# Substitutions in a helical minibinder against a Burkholderia adhesin

Target, an adhesin sequence from the Burkholderia cepacia complex: MNVAAGTQGTDAVNVNQLNAVSNQFTQSLNTVNNQISQMQQQIQQTDSMAREGIAATAAMASIPHMDRDSNFAMGLGTATFQGQKAMAVGVQARITENLKATLNGGFAGSQRVVGAGMLYQWK

Starting minibinder, 83 residues: DDSEEEEKRIVSNIILAIAAFILVMSAQPLLNADDKEQKKLFKEFKKRVKDALEKYKGFPSYETLKKNLEKALKKIEKFLFDN

Folding the sequences together gives this model.
Amino acid sequence: MNVAAGTQGTDAVNVNQLNAVSNQFTQSLNTVNNQISQMQQQIQQTDSMAREGIAATAAMASIPHMDRDSNFAMGLGTATFQGQKAMAVGVQARITENLKATLNGGFAGSQRVVGAGMLYQWK
Amino acid sequence: DDSEEEEKRIVSNIILAIAAFILVMSAQPLLNADDKEQKKLFKEFKKRVKDALEKYKGFPSYETLKKNLEKALKKIEKFLFDN
């Protein structure tokens, strides 16, 4: 079929169709590249949040436990993790002979971690 | 009597513990600041600690708390600015 070839009317339609597909493909590539860039940014944000949270929790974990002879304690903790500096504060109270409670808070960067606990013990 | 005095001591310790918790949690912007701003913010944080401490001057544990907070401030300073 020779009518559809070369520089004739159907060739101009075919060239226009090829250019349109090429433009659509280029636009799709640009969209994918933008999506990759957005994903990389989200990964970096998630990485920062995770490191900050781990550092804050490490600071909370470094607060010493209250001795048996005490009914109240307050403590300060510090930690570093993967370039993140963290600080923490904790309060411990003996509610009864058998019951202790804790309230802890830590922070690093833009993250805060708060935790509370209770321990019941018996003989 | 001794029972009333012990109840006041317990309540005072709870109040001091909550105040100290809030105060230390307020130091978060200090960790986020650059080196120059950290010194300014730490100076302001020390003032906030001192001012808050004065609110509790009549409390039974005041002198012990003051001494330990001053030690804590020195440890925080070393943690932030140690070269």
């Amino acid at each position: 079929m020779n009518v559809a070839a070369g520089t004739q009317g159907t060739d101009a339609v075919n060239v226009n169709q090829l250019n349109a597909v090429s433009n659509q493909f280029t636009q799709s590539l640009n969209t994918v590249n933008n999506q990759i860039s957005q994903m990389q940014q989200q990964i970096q944000q998630t990485d920062s949040m995770a490191r900050e949270g781990i550092a804050a929790t490490a600071a909370m974990a470094s607060i010493p436990h209250m001795d048996r002879d005490s009914n109240f304690a307050m403590g300060l903790g510090t930690a570093t993790f993967q370039g993140q500096k963290a600080m923490a504060v904790g309060v411990q109270a003996r509610i009864t002979e058998n019951l202790k409670a804790t309230l802890n808070g830590g922070f690093a960067g833009s993250q805060r971690v708060v935790g509370a606990g209770m321990l019941y013990q018996w003989k | 009597d001794d029972s009333e005095e012990e109840e006041k001591r317990i309540v005072s310790n709870i109040i001091l513990a909550i105040a100290a918790f809030i105060l230390v949690m307020s130091a978060q912007p200090l960790l986020n600041a650059d080196d120059k701003e950290q010194k300014k913010l730490f100076k302001e944080f020390k003032k906030r600690v001192k001012d808050a401490l004065e609110k509790y001057k009549g409390f039974p544990s005041y002198e012990t708390l003051k001494k330990n907070l001053e030690k804590a401030l020195k440890k925080i300073e070393k943690f932030l600015f140690d070269n």

The site is mostly β-strand. Binder helix 1 runs from target F72, across M74, V89 and V91, to F107, R112 and the loop at G109. Helix 3 lies alongside it, against target L76, T78, T80, K85 and M87. All structures here are computed, as is every verdict on whether binding rises, falls or holds.

Each mutant is built on the incumbent, the best design up to that point. Substitutions are always in the binder, and the target's residues are labelled as such.

## L31A

L31, in helix 1, rests on target K85, A86, M87 and F107. Per the model, L31A probably lowers affinity sharply. The mutant cannot be placed reliably on the target. Alanine lacks leucine's branched end, so the likely cost is lost nonpolar packing between target M87 and F107.

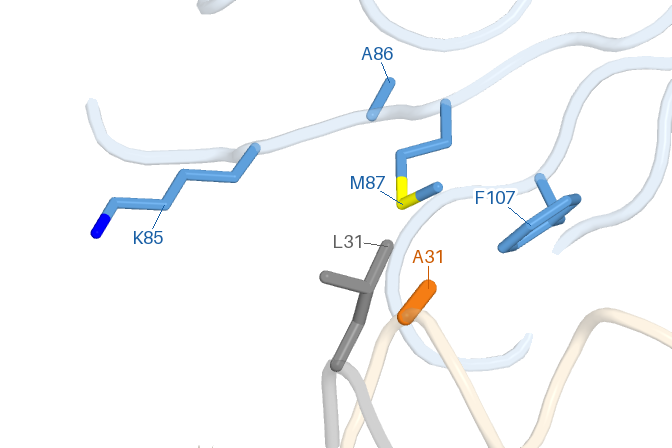
L31A beside target K85, A86, M87 and F107, with the old side chain gray, the new one orange and target residues blue. The close-ups each come from a single predicted structure, whose polar contacts are dashed; the description keeps to bonds found in a majority of the models.

## D1S + V11R + E44K + L80F

D1, V11 and E44 have no lasting contact with the target, and L80 in helix 3 grazes target K85. The predicted effect of these substitutions is to weaken binding. F80 only brushes target K85 and M87, while L31 loses target A86 and M87. That loosening may matter, but it cannot be traced to one substitution.

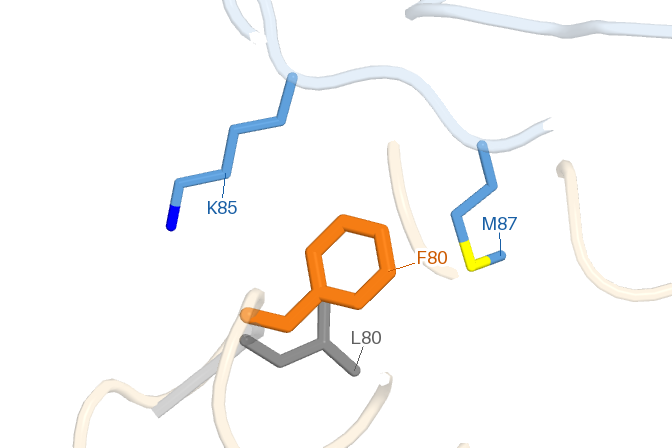
L80F near target K85 and M87.

## A17I + M25F

In helix 1, A17 sits against target M74 and V91, and M25 against target V89, G105, F107 and R112. This mutant is expected to bind less strongly than the incumbent. Its position on the target is uncertain. Isoleucine may crowd a tight spot, or a rigid ring may fit poorly where methionine can bend.

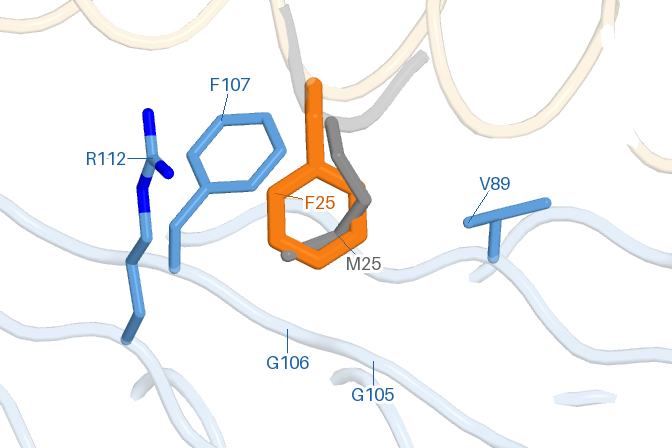
M25F with target V89, G105, G106, F107 and R112.

## V24Y + A27K + Q28I + L31Q

V24 touches target V89, A27 skims target F107, and L31 covers the patch around target M87. Q28 lies on target F107 and R112, hydrogen bonding to R112 and the backbone of G109 and Q111. The model indicates a large drop in affinity, and no dependable pose emerges. A polar residue at 31 is a plausible cause given L31A, though any of the four could contribute.

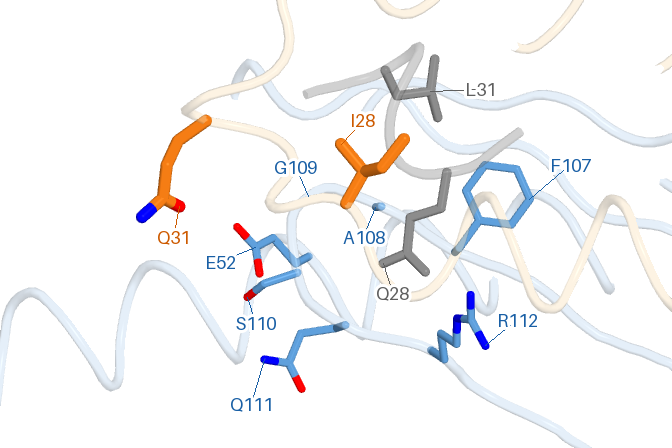
Q28I and L31Q near target F107 through R112, with the mutant laid onto the earlier design's pose.

## F21V + A72G

F21 spreads over target V89, L103, N104 and G105, while A72 in helix 3 just reaches target L76. In the prediction, the pair weakens binding. The complex is too uncertain to read contacts from. Valine probably cannot cover the surface that the ring does, and glycine may also loosen helix 3.

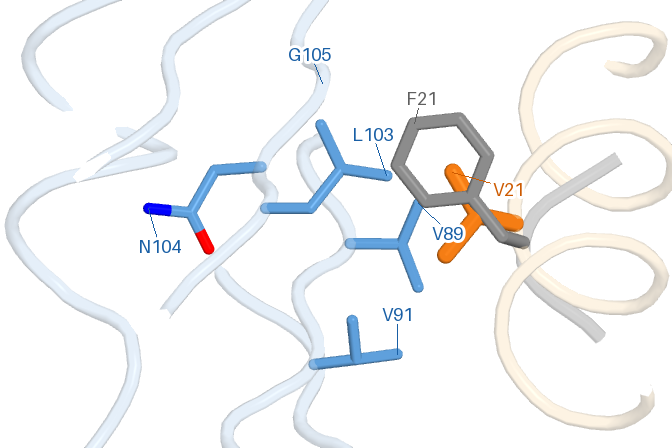
F21V with target V89, V91, L103, N104 and G105.

## I14F + N32D

I14 leans on target F72. N32 lies against target G109 and hydrogen bonds to its backbone. The mutant is modelled to bind less strongly than the incumbent, with no well-defined placement. Aspartate's side chain cannot donate a hydrogen bond as asparagine's can, and phenylalanine adds bulk beside target F72, so either could be responsible.

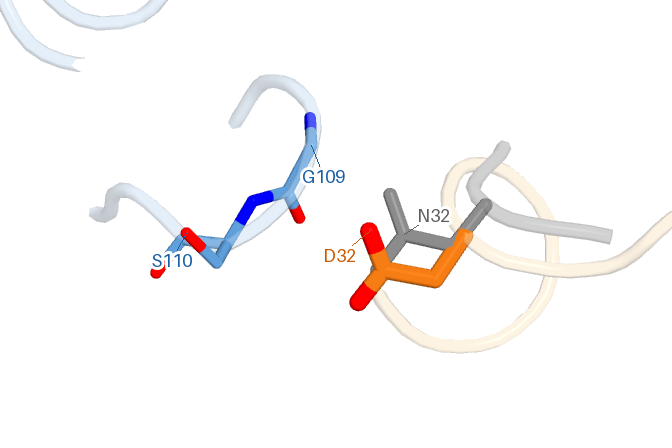
N32D beside target G109 and S110.

## L16E + I76V

L16 in helix 1 makes no regular target contact, and I76 in helix 3 meets target L76 and M87. According to the model, the pair probably reduces affinity greatly. No trustworthy pose is found. Valine shortens a nonpolar contact, while glutamate may disturb the binder's own packing, and the two effects are not separated.

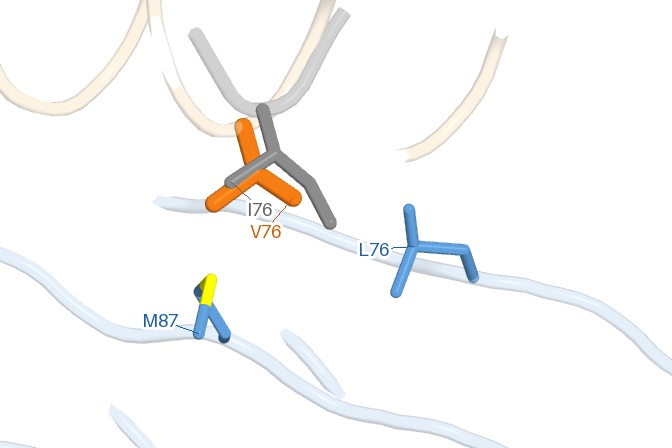
I76V with target L76 and M87.

## A17G + S26D

A17 contacts target M74 and V91, whereas S26, further along helix 1, stays clear of the target. What the pair is predicted to do is strengthen binding. G17 only grazes target F72 and V91, but helix 3 gains contacts: L69 with target M74, and K75 with target L76. Removing the methyl may let the helices settle onto the strands, although D26 could contribute indirectly. Both substitutions enter the incumbent.

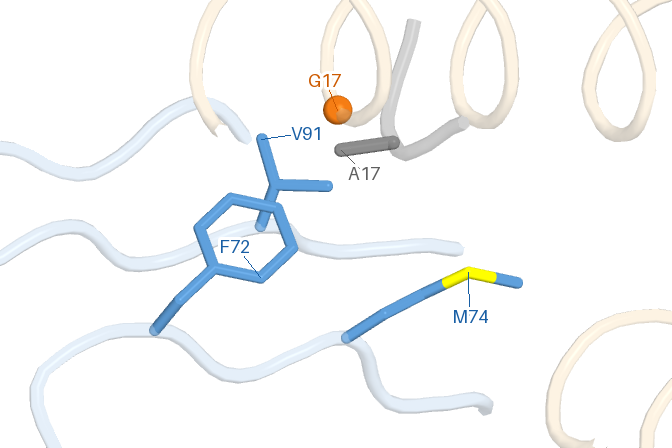
A17G with target F72, M74 and V91.

## F21L + Q28M

F21 covers target V89 and L103 through G105, and Q28 makes its hydrogen bonds around target R112. This mutant is predicted to bind far less strongly than the incumbent. The model does not settle on a pose. As with valine, losing the flat ring at 21 is a likely cause, with methionine's share unknown.

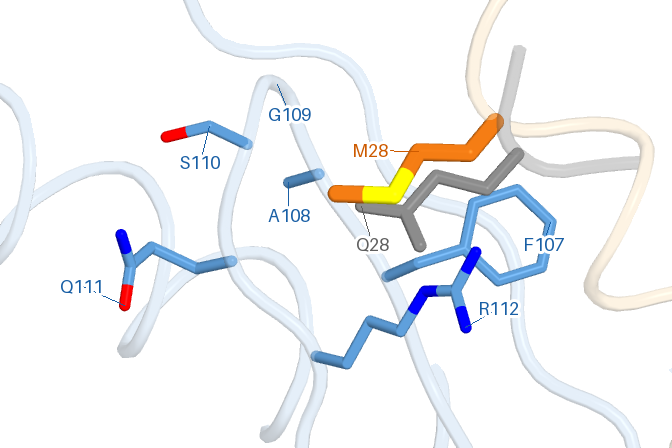
Q28M beside target F107 through R112.

## A72D

In the incumbent, A72 rests against target L76. Per the model, A72D probably leaves affinity about where it is. D72 keeps the same contact, which suggests an edge position where the carboxylate can stay in water. The substitution is not kept.

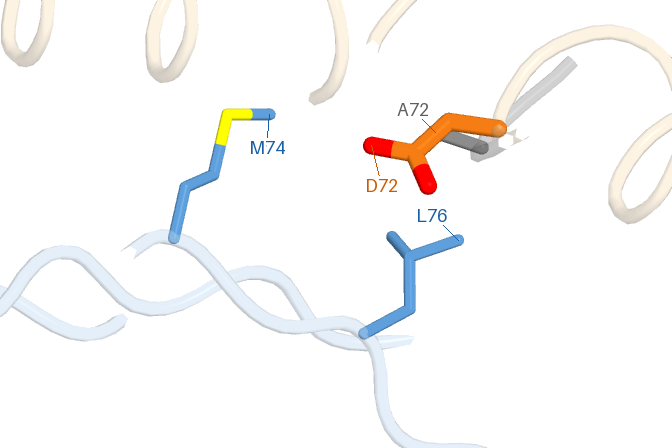
A72D near target M74 and L76.

## F21Y + L31Y + A72S + K75M

F21 lies on target V89 and L103 through G105, and L31 on target A86, M87 and F107. A72 and K75 both touch target L76. The computed effect is to weaken binding severely, leaving the placement unresolved. Since 72 accepts aspartate, serine is an unlikely cause. A buried hydroxyl at 21 or an oversized ring at 31 is more plausible, but neither is isolated.

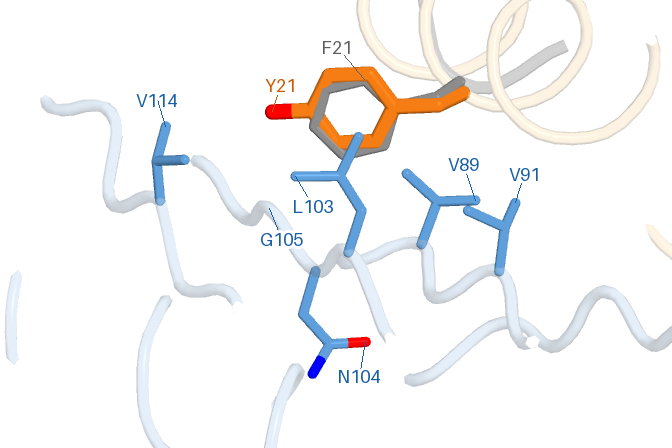
F21Y with target V89, V91, L103, N104, G105 and V114.

## N68F

N68, in helix 3, makes only glancing contact with target M74. The mutant is expected to bind more strongly than the incumbent. F68 lies across target M74, G75, L76 and V89. Glycine leaves an open space among those nonpolar side chains, and a ring probably fills it better than a small amide. In helix 1, M25 gains target G106 and L31 trades target A86 for A108, while hydrogen bonds from M25 to target R112 and Q28 to target Q111 lapse. N68F is carried forward.

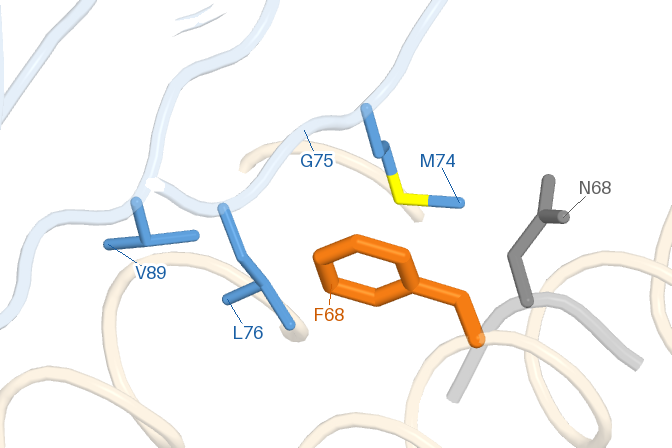
N68F with target M74, G75, L76 and V89.

## F21L + M25L + A27G + N32K

F21 and M25 together cover target V89, L103 through F107, R112 and V114. A27 skims target F107, and N32 touches target S110. The model points to a steep fall in affinity. L21 shifts toward target G90 and V91, giving up N104, G105 and V114, and L25 retains only target V89 and F107. G27 makes slight contacts, and K32 meets target G109. The leucines leave target G105 and G106 uncovered, which may explain much of the loss.

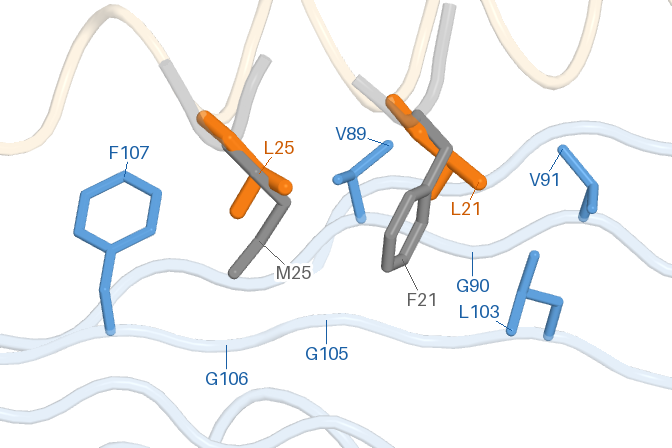
F21L and M25L with target V89, G90, V91, L103 and G105 through F107.

## A52F + S61A

Neither A52 in helix 2 nor S61 in a loop engages the target. In the prediction, the pair leaves binding essentially as it is. The new residues also stay off the target, and small gains and losses along helix 1 apparently cancel. The incumbent is unchanged.

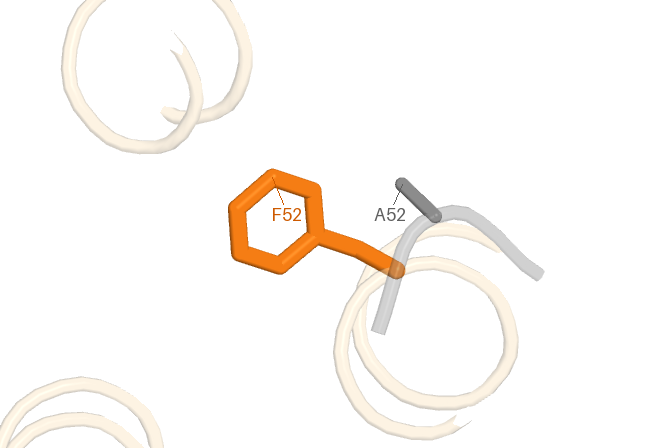
A52F, with no target residue close enough to draw.

## A27I + Q28E

A27 brushes target F107. Q28 touches target F107, S110 and R112, with hydrogen bonds to R112 and the G109 backbone. The mutant is modelled to bind much less strongly than the incumbent. I27 now packs against target F107, while E28 forms a salt bridge with target R112 but leaves F107 and the loop. The charge pair may not repay the cost of taking a carboxylate partly out of water, though I27 could also interfere.

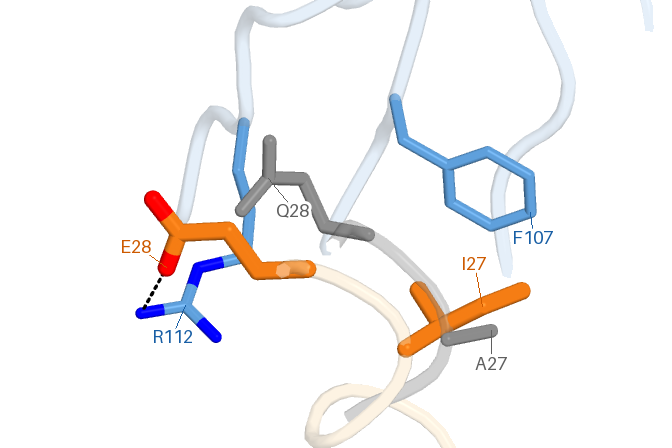
Q28E and A27I with target F107 and R112, the old binder laid onto the new pose.

## F68I + F79Y

F68 spans target M74, G75, L76 and V89. F79, later in helix 3, lies on target K85, A86 and M87 and has a backbone hydrogen bond with K85. Per the model, the pair probably lowers affinity. I68 reaches only target M74, and Y79 loses target A86 and the hydrogen bond. The reduced coverage at 68 fits the value of a ring there, but both positions give up contacts.

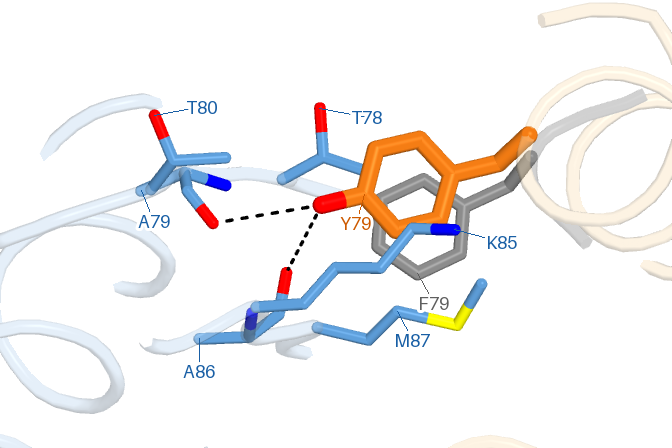
F79Y with target T78, A79, T80 and K85 through M87, the old binder laid onto the new pose.

## G17M + A20D

G17 sits lightly against target F72, M74 and V91, and A20 against target M74. The expected effect is to weaken binding greatly. The binder shifts, neither new residue holds a target contact, and F21 slides off target V89 and L103 toward M74. Bulk at 17, or charge facing a nonpolar patch at 20, could push helix 1 out of place.

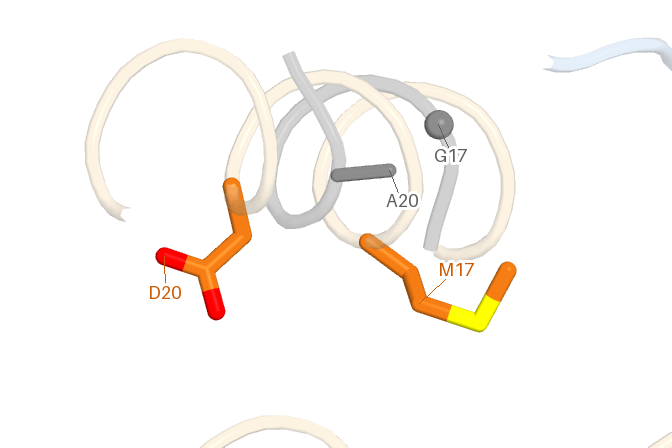
G17M and A20D, the old binder laid onto the new pose, with no target residue close enough to draw.

## Q28E + A72L

Q28 bridges target F107, R112 and the G109 loop, and A72 touches target L76. This mutant is predicted to bind far less strongly than the incumbent. L72 keeps its contact. E28 again pairs with target R112, this time retaining F107, but loses the loop. Two large losses sharing Q28E implicate glutamate despite its salt bridge, although it is never tested alone.

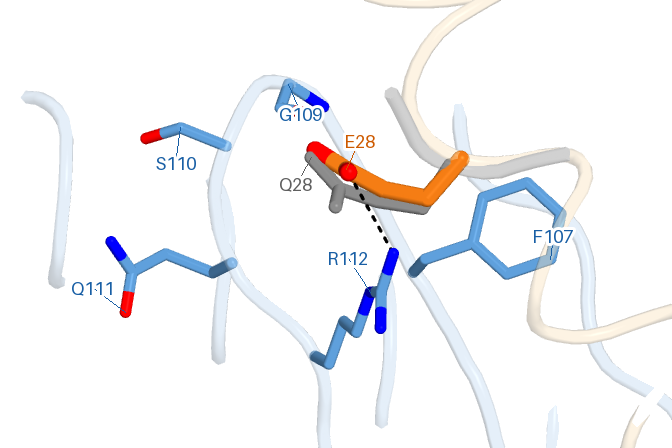
Q28E with target F107 and G109 through R112.

## A20Y + Q28Y + L30M + A52F

A20 grazes target M74, and Q28 contacts target F107, S110 and R112, hydrogen bonding to R112 and G109. L30 and A52 have no lasting target contact. According to the model, the combination probably raises affinity.

Y20 covers target M74, G75, V89 and V91 and hydrogen bonds to the G75 backbone, while F68 cedes target L76 and V89. Y28 lies against target F107 and R112 without glutamine's hydrogen bonds, so those appear dispensable here. M30 reaches target M87, and F52 stays away from the target. Broader nonpolar coverage is the likely benefit, though no single substitution can be credited. All four are kept.

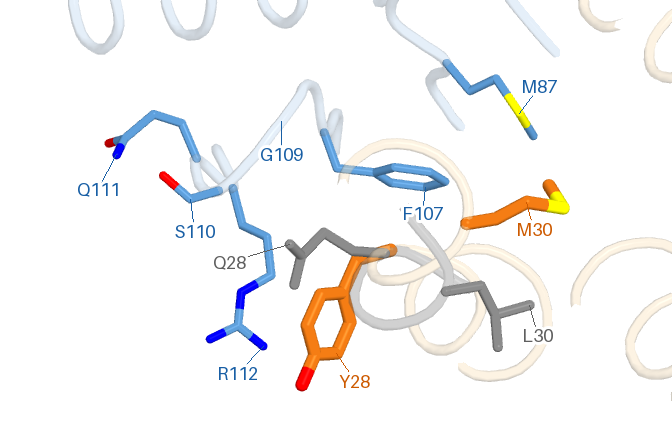
Q28Y and L30M with target M87, F107 and G109 through R112.

## The resulting design

The best design carries A17G + A20Y + S26D + Q28Y + L30M + A52F + N68F. It is predicted to bind far more strongly than the starting minibinder, with a confidently modelled interface.

Its sequence: DDSEEEEKRIVSNIILGIAYFILVMDAYPMLNADDKEQKKLFKEFKKRVKDFLEKYKGFPSYETLKKFLEKALKKIEKFLFDN

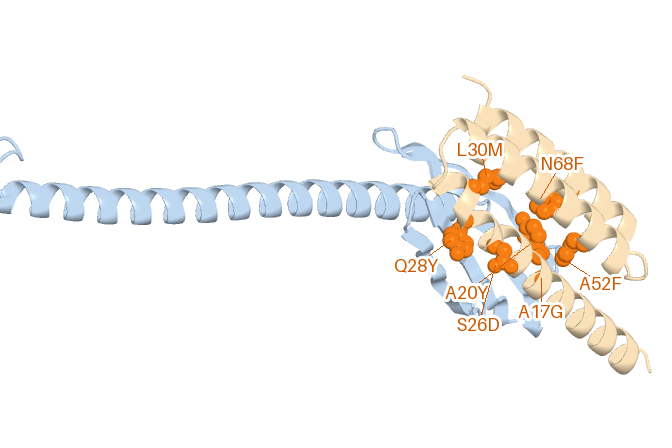
The whole final complex, with the target pale blue, the binder pale orange and side chains that differ from the start as orange spheres.

## What this target wants from a binder

The predictions favor broad nonpolar side chains laid over the strands, especially where target glycines leave room. F21 and M25 cover the area around target V89, G105 and G106, and Y20 and F68 cover target M74 and G75. L31 fits between target M87 and F107, with M30, I76 and F79 also meeting M87. At 28, a neutral residue against target F107 and R112 is favored: tyrosine in the best design, or glutamine before it.

The evidence is firmest for leucine at 31 and phenylalanine at 68, each supported by a single substitution. The rest comes from combinations. Every mutant that replaces F21 or M25 is predicted to bind less strongly, even with seemingly conservative leucine. The predictions also favor a very small residue at 17, and argue against aspartate at 20 and glutamate at 28, however inviting target R112 looks. Position 72 tolerates aspartate, and the substitutions tried at 52 and 61 make little predicted difference.